A tyrosine on a β-strand of the target, a DUF6911 family protein from Burkholderiaceae, meets two side chains from the CDR3 loop of the starting nanobody. Structures and binding outcomes throughout are computer predictions, not measurements.

Target sequence (possibly a single domain): MNMILGGYVLNAEASRTQLHPVVNPDELKLKEYVEIFSSAEGVLAMKVDPEPDFGCVNLTMYSESGCYLLMMSDVIEDGSTNVRTLVDKDKEGGFVTFFGEPFPRRATTTNLNLIFNVFNEFLRGGAVSIDVMP

Starting nanobody: QVQLQESGGGLVQAGGSLRLSCAASGSGVRILGMGWYRQAPGKEREQVAGILNNSITSYADSVKGRFTISRDNDTVYLQMNSLKPEDTAVYYCAALGLDFGEDFGLTRYWGQGTQVTVSS

The two are predicted to dock like this:
Amino acid sequence: MNMILGGYVLNAEASRTQLHPVVNPDELKLKEYVEIFSSAEGVLAMKVDPEPDFGCVNLTMYSESGCYLLMMSDVIEDGSTNVRTLVDKDKEGGFVTFFGEPFPRRATTTNLNLIFNVFNEFLRGGAVSIDVMP
Amino acid sequence: QVQLQESGGGLVQAGGSLRLSCAASGSGVRILGMGWYRQAPGKEREQVAGILNNSITSYADSVKGRFTISRDNDTVYLQMNSLKPEDTAVYYCAALGLDFGEDFGLTRYWGQGTQVTVSS
């Protein structure tokens, strides 16, 4: 079972620069990739390869305008897919726009250290705590 | 791919109620949110209501207090109360899906629409 780190950075006019895929990154490489999004917009993702029959399969971060949306996908035993997000109940309600679509403000963060910690937990254990992503 | 099946449209008198439902099905795509849009003849399609993660709702000002969106897994509902002739439109179910391909793209999927007609 491998963990594949990848994604892309968005340039002007929505062109993309692909991140070089990293198989089983160490903590320093993960931090390097996460820090790209301190000033860049785009996507950072980590996936399990080969995809397991059940459980967590992908952790994806969207970065736009200094804000981050983090989603984890699970395959349930009935074959359906569940999606979990961060929930920050202390934030204001309402929506923010990500890639032209409204998303709940409470599912977002500006805390890039939190993003790193969640990716690192996923890297180490293949899952993330329900306390962090209910 | 995601397929959306609406039901519950029809003809109703002003002041009446209708409940729309929409079931999503498909594989290979994760559904992040669902919602309802409407389009009256000669008008642009507009968002009526949306729901994300079963808890975060939004409504157009014109329907606030009269319409309620809810979601149970991959089925979304729109309860429409105190209907007015200006609510007459084709109502479209929409789902926002995440594709894990190289694009990590967000794709909006549309139902075929269901006619709601409110007579005065």
């Amino acid at each position: 079972m491998n963990m594949i780190l990848g994604g892309y950075v968005l340039n002007a006019e929505a062109s993309r620069t692909q991140l070089h895929p990293v198989v089983n990154p160490d903590e320093l490489k993960l931090k390097e990739y996460v820090e790209i999004f301190s000033s860049a917009e785009g996507v950072l993702a980590m996936k399990v390869d080969p995809e397991p029959d059940f459980g967590c399969v992908n952790l994806t971060m969207y970065s736009e305008s200094g804000c981050y949306l983090l989603m984890m996908s699970d395959v349930i035993e009935d074959g359906s897919t569940n999606v979990r997000t961060l929930v920050d109940k202390d934030k204001e309600g309402g929506f923010v726009t990500f890639f032209g679509e409204p998303f709940p403000r409470r599912a977002t963060t500006t805390n890039l250290n939190l993003i790193f910690n969640v990716f690192n937990e996923f890297l180490r254990g293949g899952a993330v705590s329900i306390d962090v992503m209910p | 791919q995601v397929q959306l099946q609406e039901s519950g449209g029809g003809l109703v008198q002003a002041g009446g109620s209708l409940r729309l439902s929409c079931a999503a099905s498909g594989s290979g795509v994760r559904i992040l949110g669902m919602g309802w849009y409407r389009q009256a003849p000669g008008k642009e399609r507009e968002q009526v209501a949306g729901i994300l993660n079963n808890s975060i709702t939004s409504y157009a000002d014109s329907v606030k207090g009269r319409f309620t969106i809810s979601r149970d897994n991959d089925t979304v509902y729109l309860q429409m109360n105190s209907l007015k002739p200006e609510d007459t439109a084709v109502y479209y179910c929409a789902a926002l899906g995440l594709d894990f391909g190289e694009d990590f793209g967000l794709t909006r999927y549309w139902g075929q629409g269901t006619q709601v007609t409110v007579s005065s």

Numbering is sequential along each chain rather than by an antibody scheme. Each trial mutates the incumbent, the best binder so far.

## Trial 1: CDR1

With leucine 32 changed to valine, the binder is predicted to outperform the starting design. Leucine rests against target Met71 and Val83, whereas valine reaches only Val83. The contacts do not explain the gain, though a smaller side chain may fit more easily. Val32 is kept.

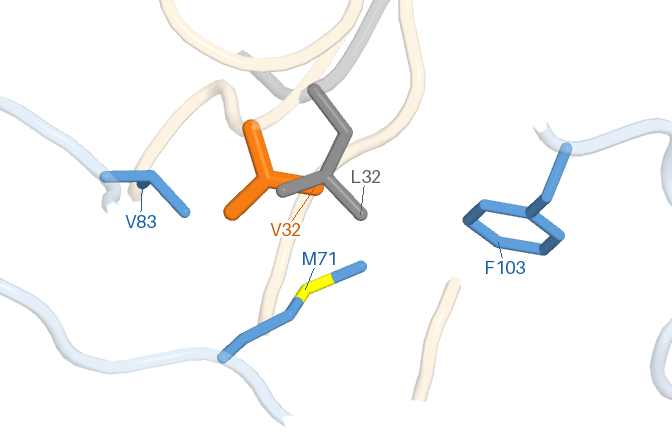
Leucine 32 (gray) to valine (orange), with target Met71, Val83 and Phe103 in blue. In every panel, a dashed line is a polar contact in that particular model; the description keeps to bonds found in a majority of the models.

## Trial 2: CDR1 and CDR3

Mutating arginine 30 to glycine, aspartate 103 to asparagine and leucine 106 to proline disfavors predicted binding. In the incumbent, Arg30 pairs with target Glu51 and lies against Thr81, Asp103 grazes target Tyr8 and Arg16, and Leu106 contacts target Tyr62 and Phe103. The variant cannot be placed reliably, and no single mutation can be blamed. It is discarded.

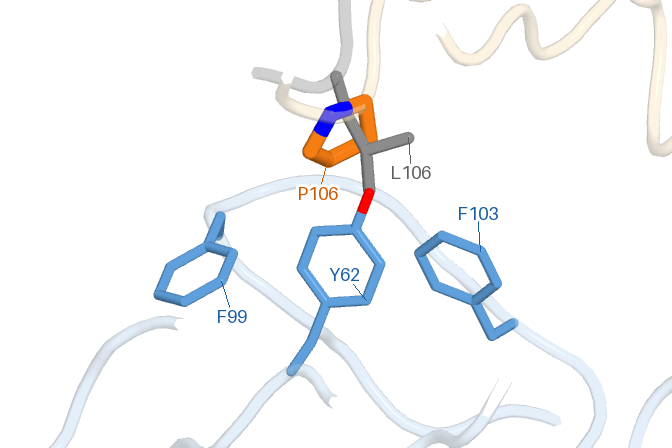
Leucine 106 to proline, with target Tyr62, Phe99 and Phe103.

## Trial 3: CDR2

Swapping isoleucine 56 to valine yields a stronger predicted binder. Both side chains sit against target Val87 and Pro104, so isoleucine's extra carbon appears unnecessary, although the contacts leave the gain unexplained. Val56 is kept.

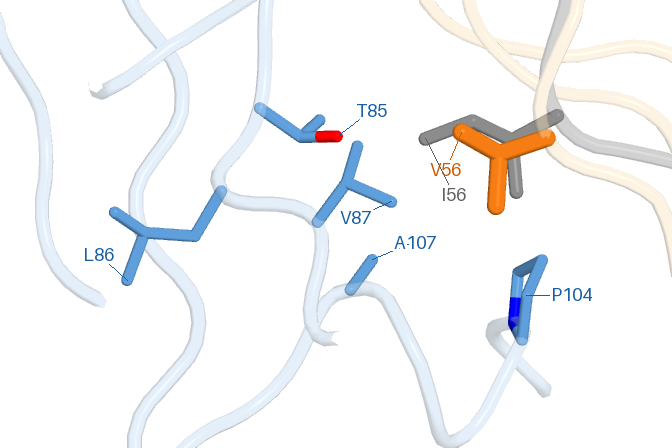
Isoleucine 56 to valine, with target Thr85, Val87, Pro104 and Ala107.

## Trial 4: CDR2 and CDR3

Changing leucine 52 to phenylalanine and phenylalanine 104 to tyrosine is expected to weaken binding greatly. Phe52 retains target Phe103 and Pro104 and adds Met71 and Thr85. Tyr104 trades target Thr60 for Tyr8, keeping Val43, Ala45 and a backbone hydrogen bond to Tyr62. More contact is not necessarily a better fit, and either larger side chain could cause crowding. The incumbent stands.

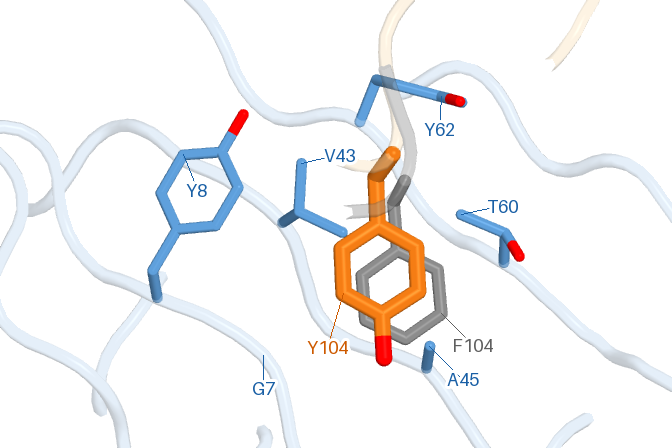
Phenylalanine 104 to tyrosine, with target Tyr8, Val43, Ala45, Thr60 and Tyr62.

## Trial 5: CDR2 and CDR3

With serine 58 changed to tyrosine and arginine 108 to isoleucine, the binder is predicted to fall far below the incumbent. Ser58 nestles against target Gly94, Phe95 and Pro104, hydrogen bonding to the Gly94 backbone, while Arg108 forms a salt bridge with target Glu101. The variant has no dependable docking geometry. Tyrosine may be too bulky, and isoleucine cannot pair with a charge. Both are dropped.

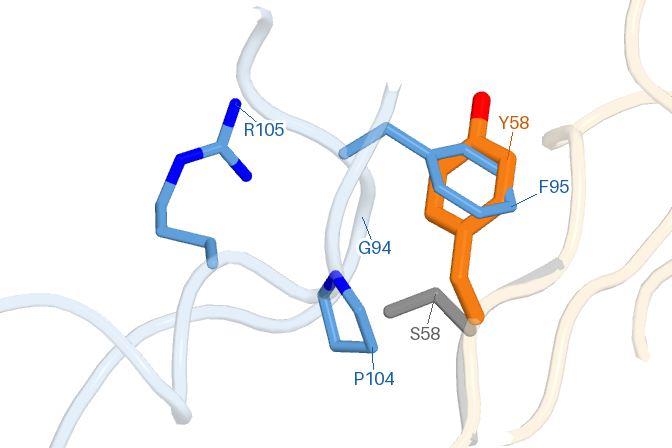
Serine 58 to tyrosine, overlaid on the incumbent's pose, with target Gly94, Phe95 and Pro104.

## Trial 6: CDR2

Mutating tyrosine 59 to arginine strongly disfavors predicted binding. Tyrosine only brushes target Gly94 and Phe95, yet its replacement leaves the complex uncertain. Such light contact cannot explain the loss, and the ring may instead support the nanobody's own structure. Tyr59 stays.

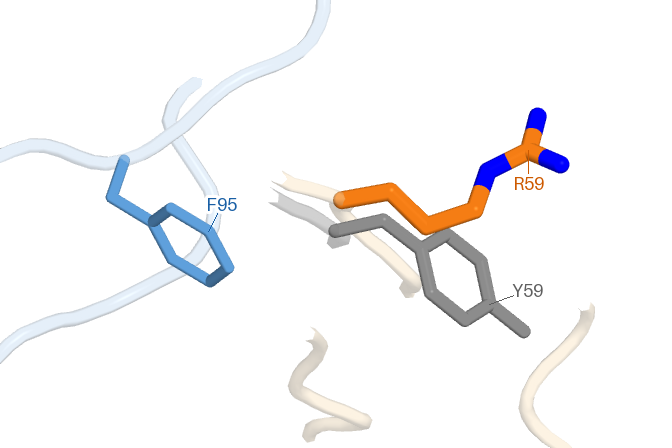
Tyrosine 59 to arginine, with target Phe95.

## Trial 7: CDR3

Swapping aspartate 103 to histidine and arginine 108 to glutamate yields a much weaker predicted binder, with no trustworthy placement. Asp103 lies lightly against target Tyr8 and Arg16. Glu108 would replace the salt bridge to target Glu101 with like charges, a plausible cause that this pair does not isolate. Neither is kept.

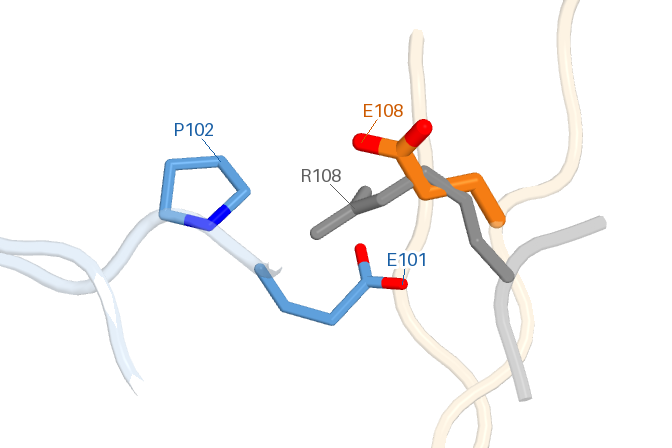
Arginine 108 to glutamate, with target Glu101 and Pro102.

## Trial 8: CDR3

Changing leucine 106 to proline is expected to improve binding. Proline preserves the contacts with target Tyr62 and Phe103 and adds Phe99 and Glu101, perhaps by fixing a favorable bend in the loop. Binder Leu98 reaches target Met71, and binder Asn53 and Asp103 gain backbone hydrogen bonds with target Thr81 and Tyr8, respectively, while Ser58 loses its own.

Pro106 is kept. The loss in trial 2 now seems to involve its companion mutations, although that background differs at position 56.

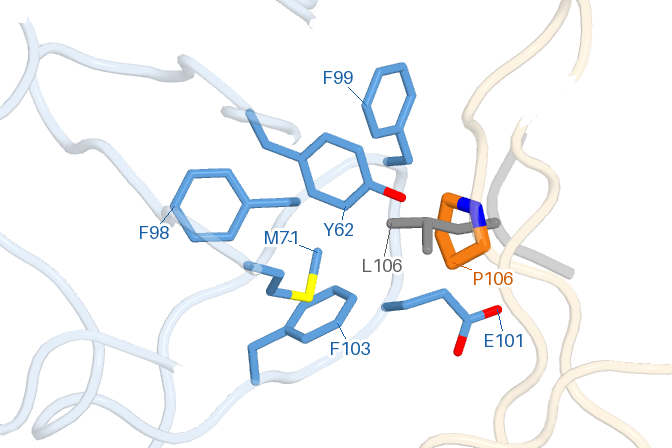
Leucine 106 to proline, with target Tyr62, Phe99, Glu101 and Phe103.

## Trial 9: CDR3

With phenylalanine 104 changed to histidine, the binder is predicted to underperform the incumbent by a wide margin, and its position becomes uncertain. Phenylalanine covers target Val43 and Ala45, a nonpolar patch that a smaller, more polar ring probably suits poorly. The mutation is discarded.

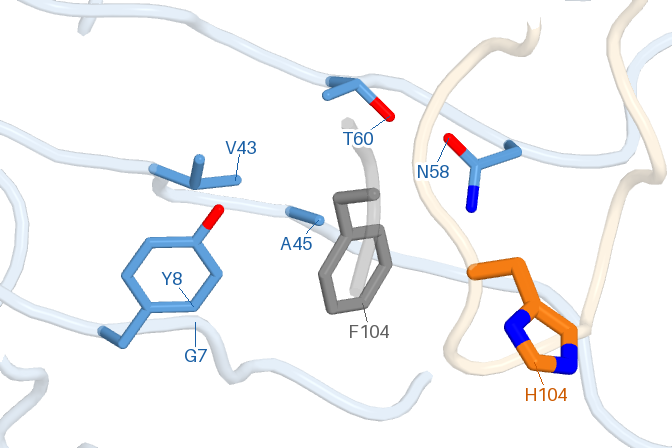
Phenylalanine 104 to histidine, overlaid on the incumbent's pose, with target Tyr8, Val43, Ala45 and Thr60.

## Trial 10: CDR3

Mutating proline 106 to valine strongly disfavors predicted binding. Like the original leucine, valine touches target Tyr62 and Phe103 but misses Phe99 and Glu101. Despite a few gains elsewhere, binder Asn53 and Asn54 lose hydrogen bonds to target Thr81, Thr85 and Pro134. Proline's shape therefore seems to matter beyond its hydrophobicity, and it stays.

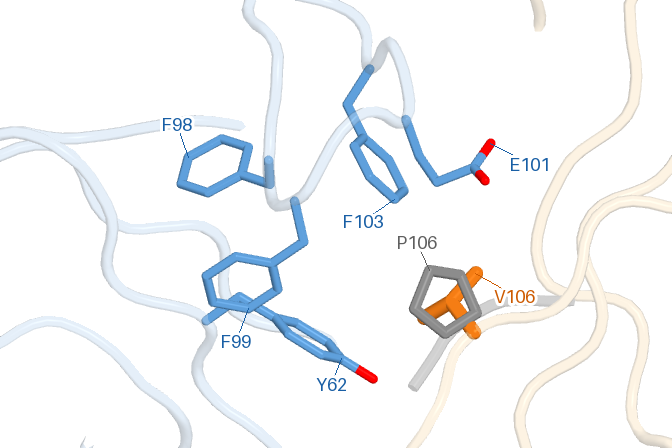
Proline 106 to valine, with target Tyr62, Phe99, Glu101 and Phe103.

## Trial 11: CDR3

Swapping glycine 101 to arginine and phenylalanine 104 to tyrosine yields a stronger predicted binder. Glycine skims target Lys47, whereas arginine finds no stable partner. Tyr104 keeps target Val43 and Ala45 and adds Tyr8 and Thr60, although its backbone bond to Tyr62 lapses, as does binder Pro106's contact with that residue.

Both mutations are kept, with the credit unresolved. Tyr104 is tolerated here, which casts suspicion on Phe52 in trial 4, albeit in a different background.

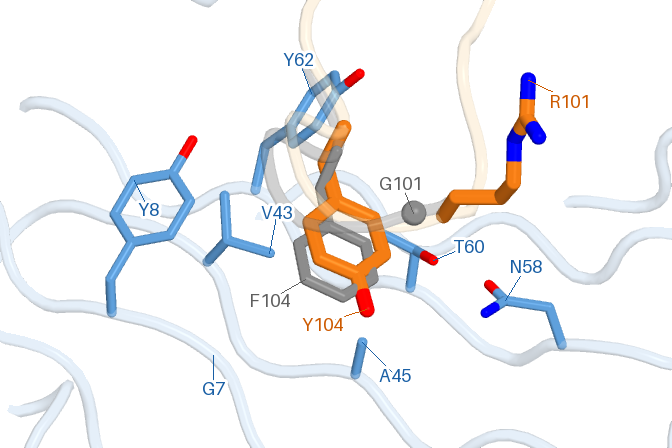
Phenylalanine 104 to tyrosine and glycine 101 to arginine, with target Tyr8, Val43, Ala45, Thr60 and Tyr62.

## Trial 12: CDR1

Changing valine 29 to aspartate is expected to weaken binding greatly. Neither residue touches the target consistently, so the effect is presumably indirect. Amid other shifts, binder Asp103 loses a salt bridge with target Arg16, and binder Asn54 no longer rests on target Pro134. The incumbent stands.

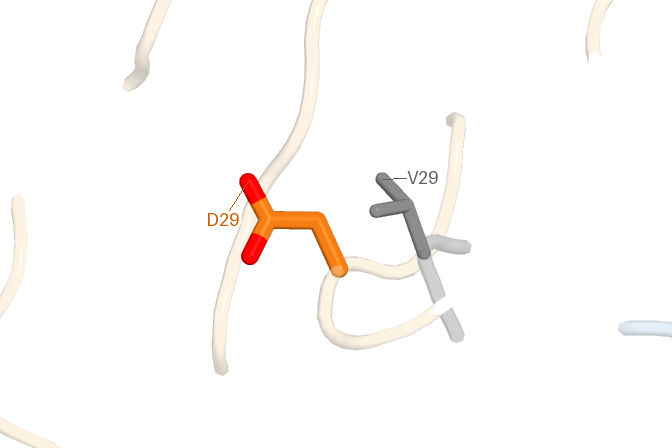
Valine 29 to aspartate, with no target residue close enough to draw.

## Trial 13: CDR2 and CDR3

With asparagine 53 changed to lysine and leucine 96 to valine, the binder is predicted to outperform the incumbent. Lys53 retains the hydrogen bond to the target Thr81 backbone, and Val96 keeps target Glu101 while releasing Phe103. The benefit may lie elsewhere: binder Arg101 now pairs with target Glu51, Tyr104 hydrogen bonds to target Lys47, and Leu52 reaches target Met71. Both mutations are kept.

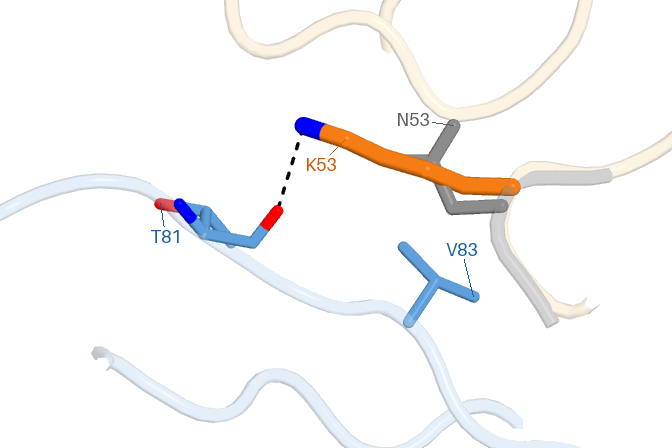
Asparagine 53 to lysine, with target Thr81 and Val83.

## Trial 14: All three CDRs

Mutating valine 29 to aspartate, serine 58 to glycine and glycine 105 to aspartate favors predicted binding. Asp29 just reaches target Thr81, and Gly58 sits more lightly on target Phe95 and Pro104. Asp105 forms a salt bridge with target Arg16 where glycine had no steady partner. Binder Asp103 gives up its bridge to that arginine, and Arg30 its bridge to target Glu51.

All three are kept. The new charge pair may help but is not isolated, and trial 12 suggests that Asp29 depends on context or is merely offset.

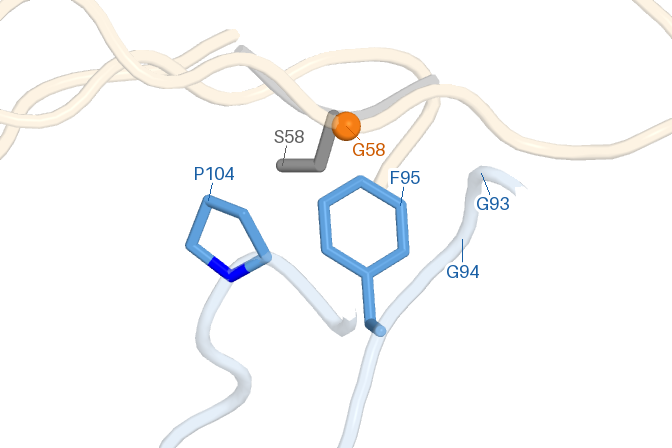
Serine 58 to glycine, with target Gly93, Gly94, Phe95 and Pro104.

## Trial 15: CDR3

Swapping leucine 98 to glycine, phenylalanine 100 to methionine and aspartate 105 to serine yields a weaker predicted binder. Gly98 abandons target Tyr62 and Phe103. Met100 keeps target Thr60 and gains Tyr62 but loses Asn58, Met71 and Ser73, and Ser105 only grazes target Arg16. Reduced packing and the missing salt bridge could each contribute. None is kept.

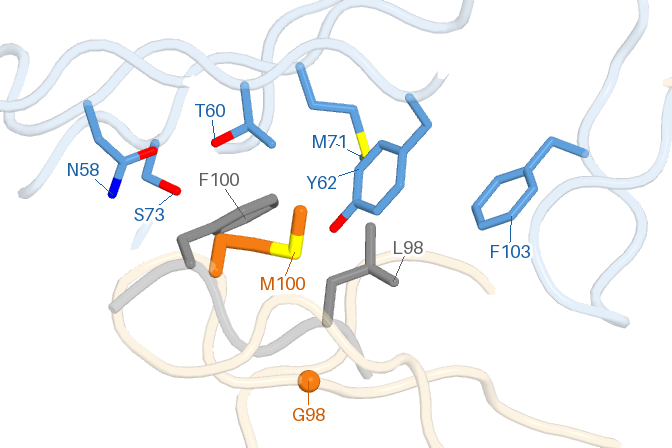
Phenylalanine 100 to methionine and leucine 98 to glycine, with target Asn58, Thr60, Tyr62, Met71, Ser73 and Phe103.

## The overall best design

The trial 14 design is the best overall, with a confidently modelled interface and far better predicted binding than the start.

Final nanobody: QVQLQESGGGLVQAGGSLRLSCAASGSGDRIVGMGWYRQAPGKEREQVAGILKNSVTGYADSVKGRFTISRDNDTVYLQMNSLKPEDTAVYYCAAVGLDFREDYDPTRYWGQGTQVTVSS

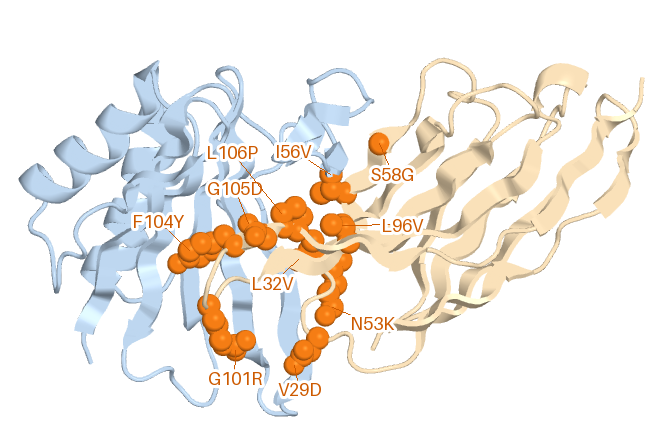
The final complex, with the target pale blue, the binder pale orange and side chains that differ from the start as orange spheres.

## What the target wants

The predictions favor a CDR3 that covers the target's strands with rings and nonpolar side chains. Binder position 104 suits tyrosine or phenylalanine over target Val43 and Ala45, and position 106 suits proline beside target Phe99 and Glu101. The best design also keeps Leu98 against target Tyr62 and Phe103, and Phe100 against target Asn58, Thr60, Met71 and Ser73.

Around this core, the favored design pairs binder Arg101, Asp105 and Arg108 with target Glu51, Arg16 and Glu101, respectively, though none is tested alone. Valine is preferred at binder positions 32 and 56, while Lys53 and Asn54 hydrogen bond to target Thr81 and Thr85.

The predictions argue against histidine at binder position 104, valine at 106 and arginine at 59. Aspartate at 29 is unfavorable when introduced alone. Evidence from combined mutations also cautions against bulk at 52 or 58, loss of the charge at 108, and trimming the side chains at 98 and 100.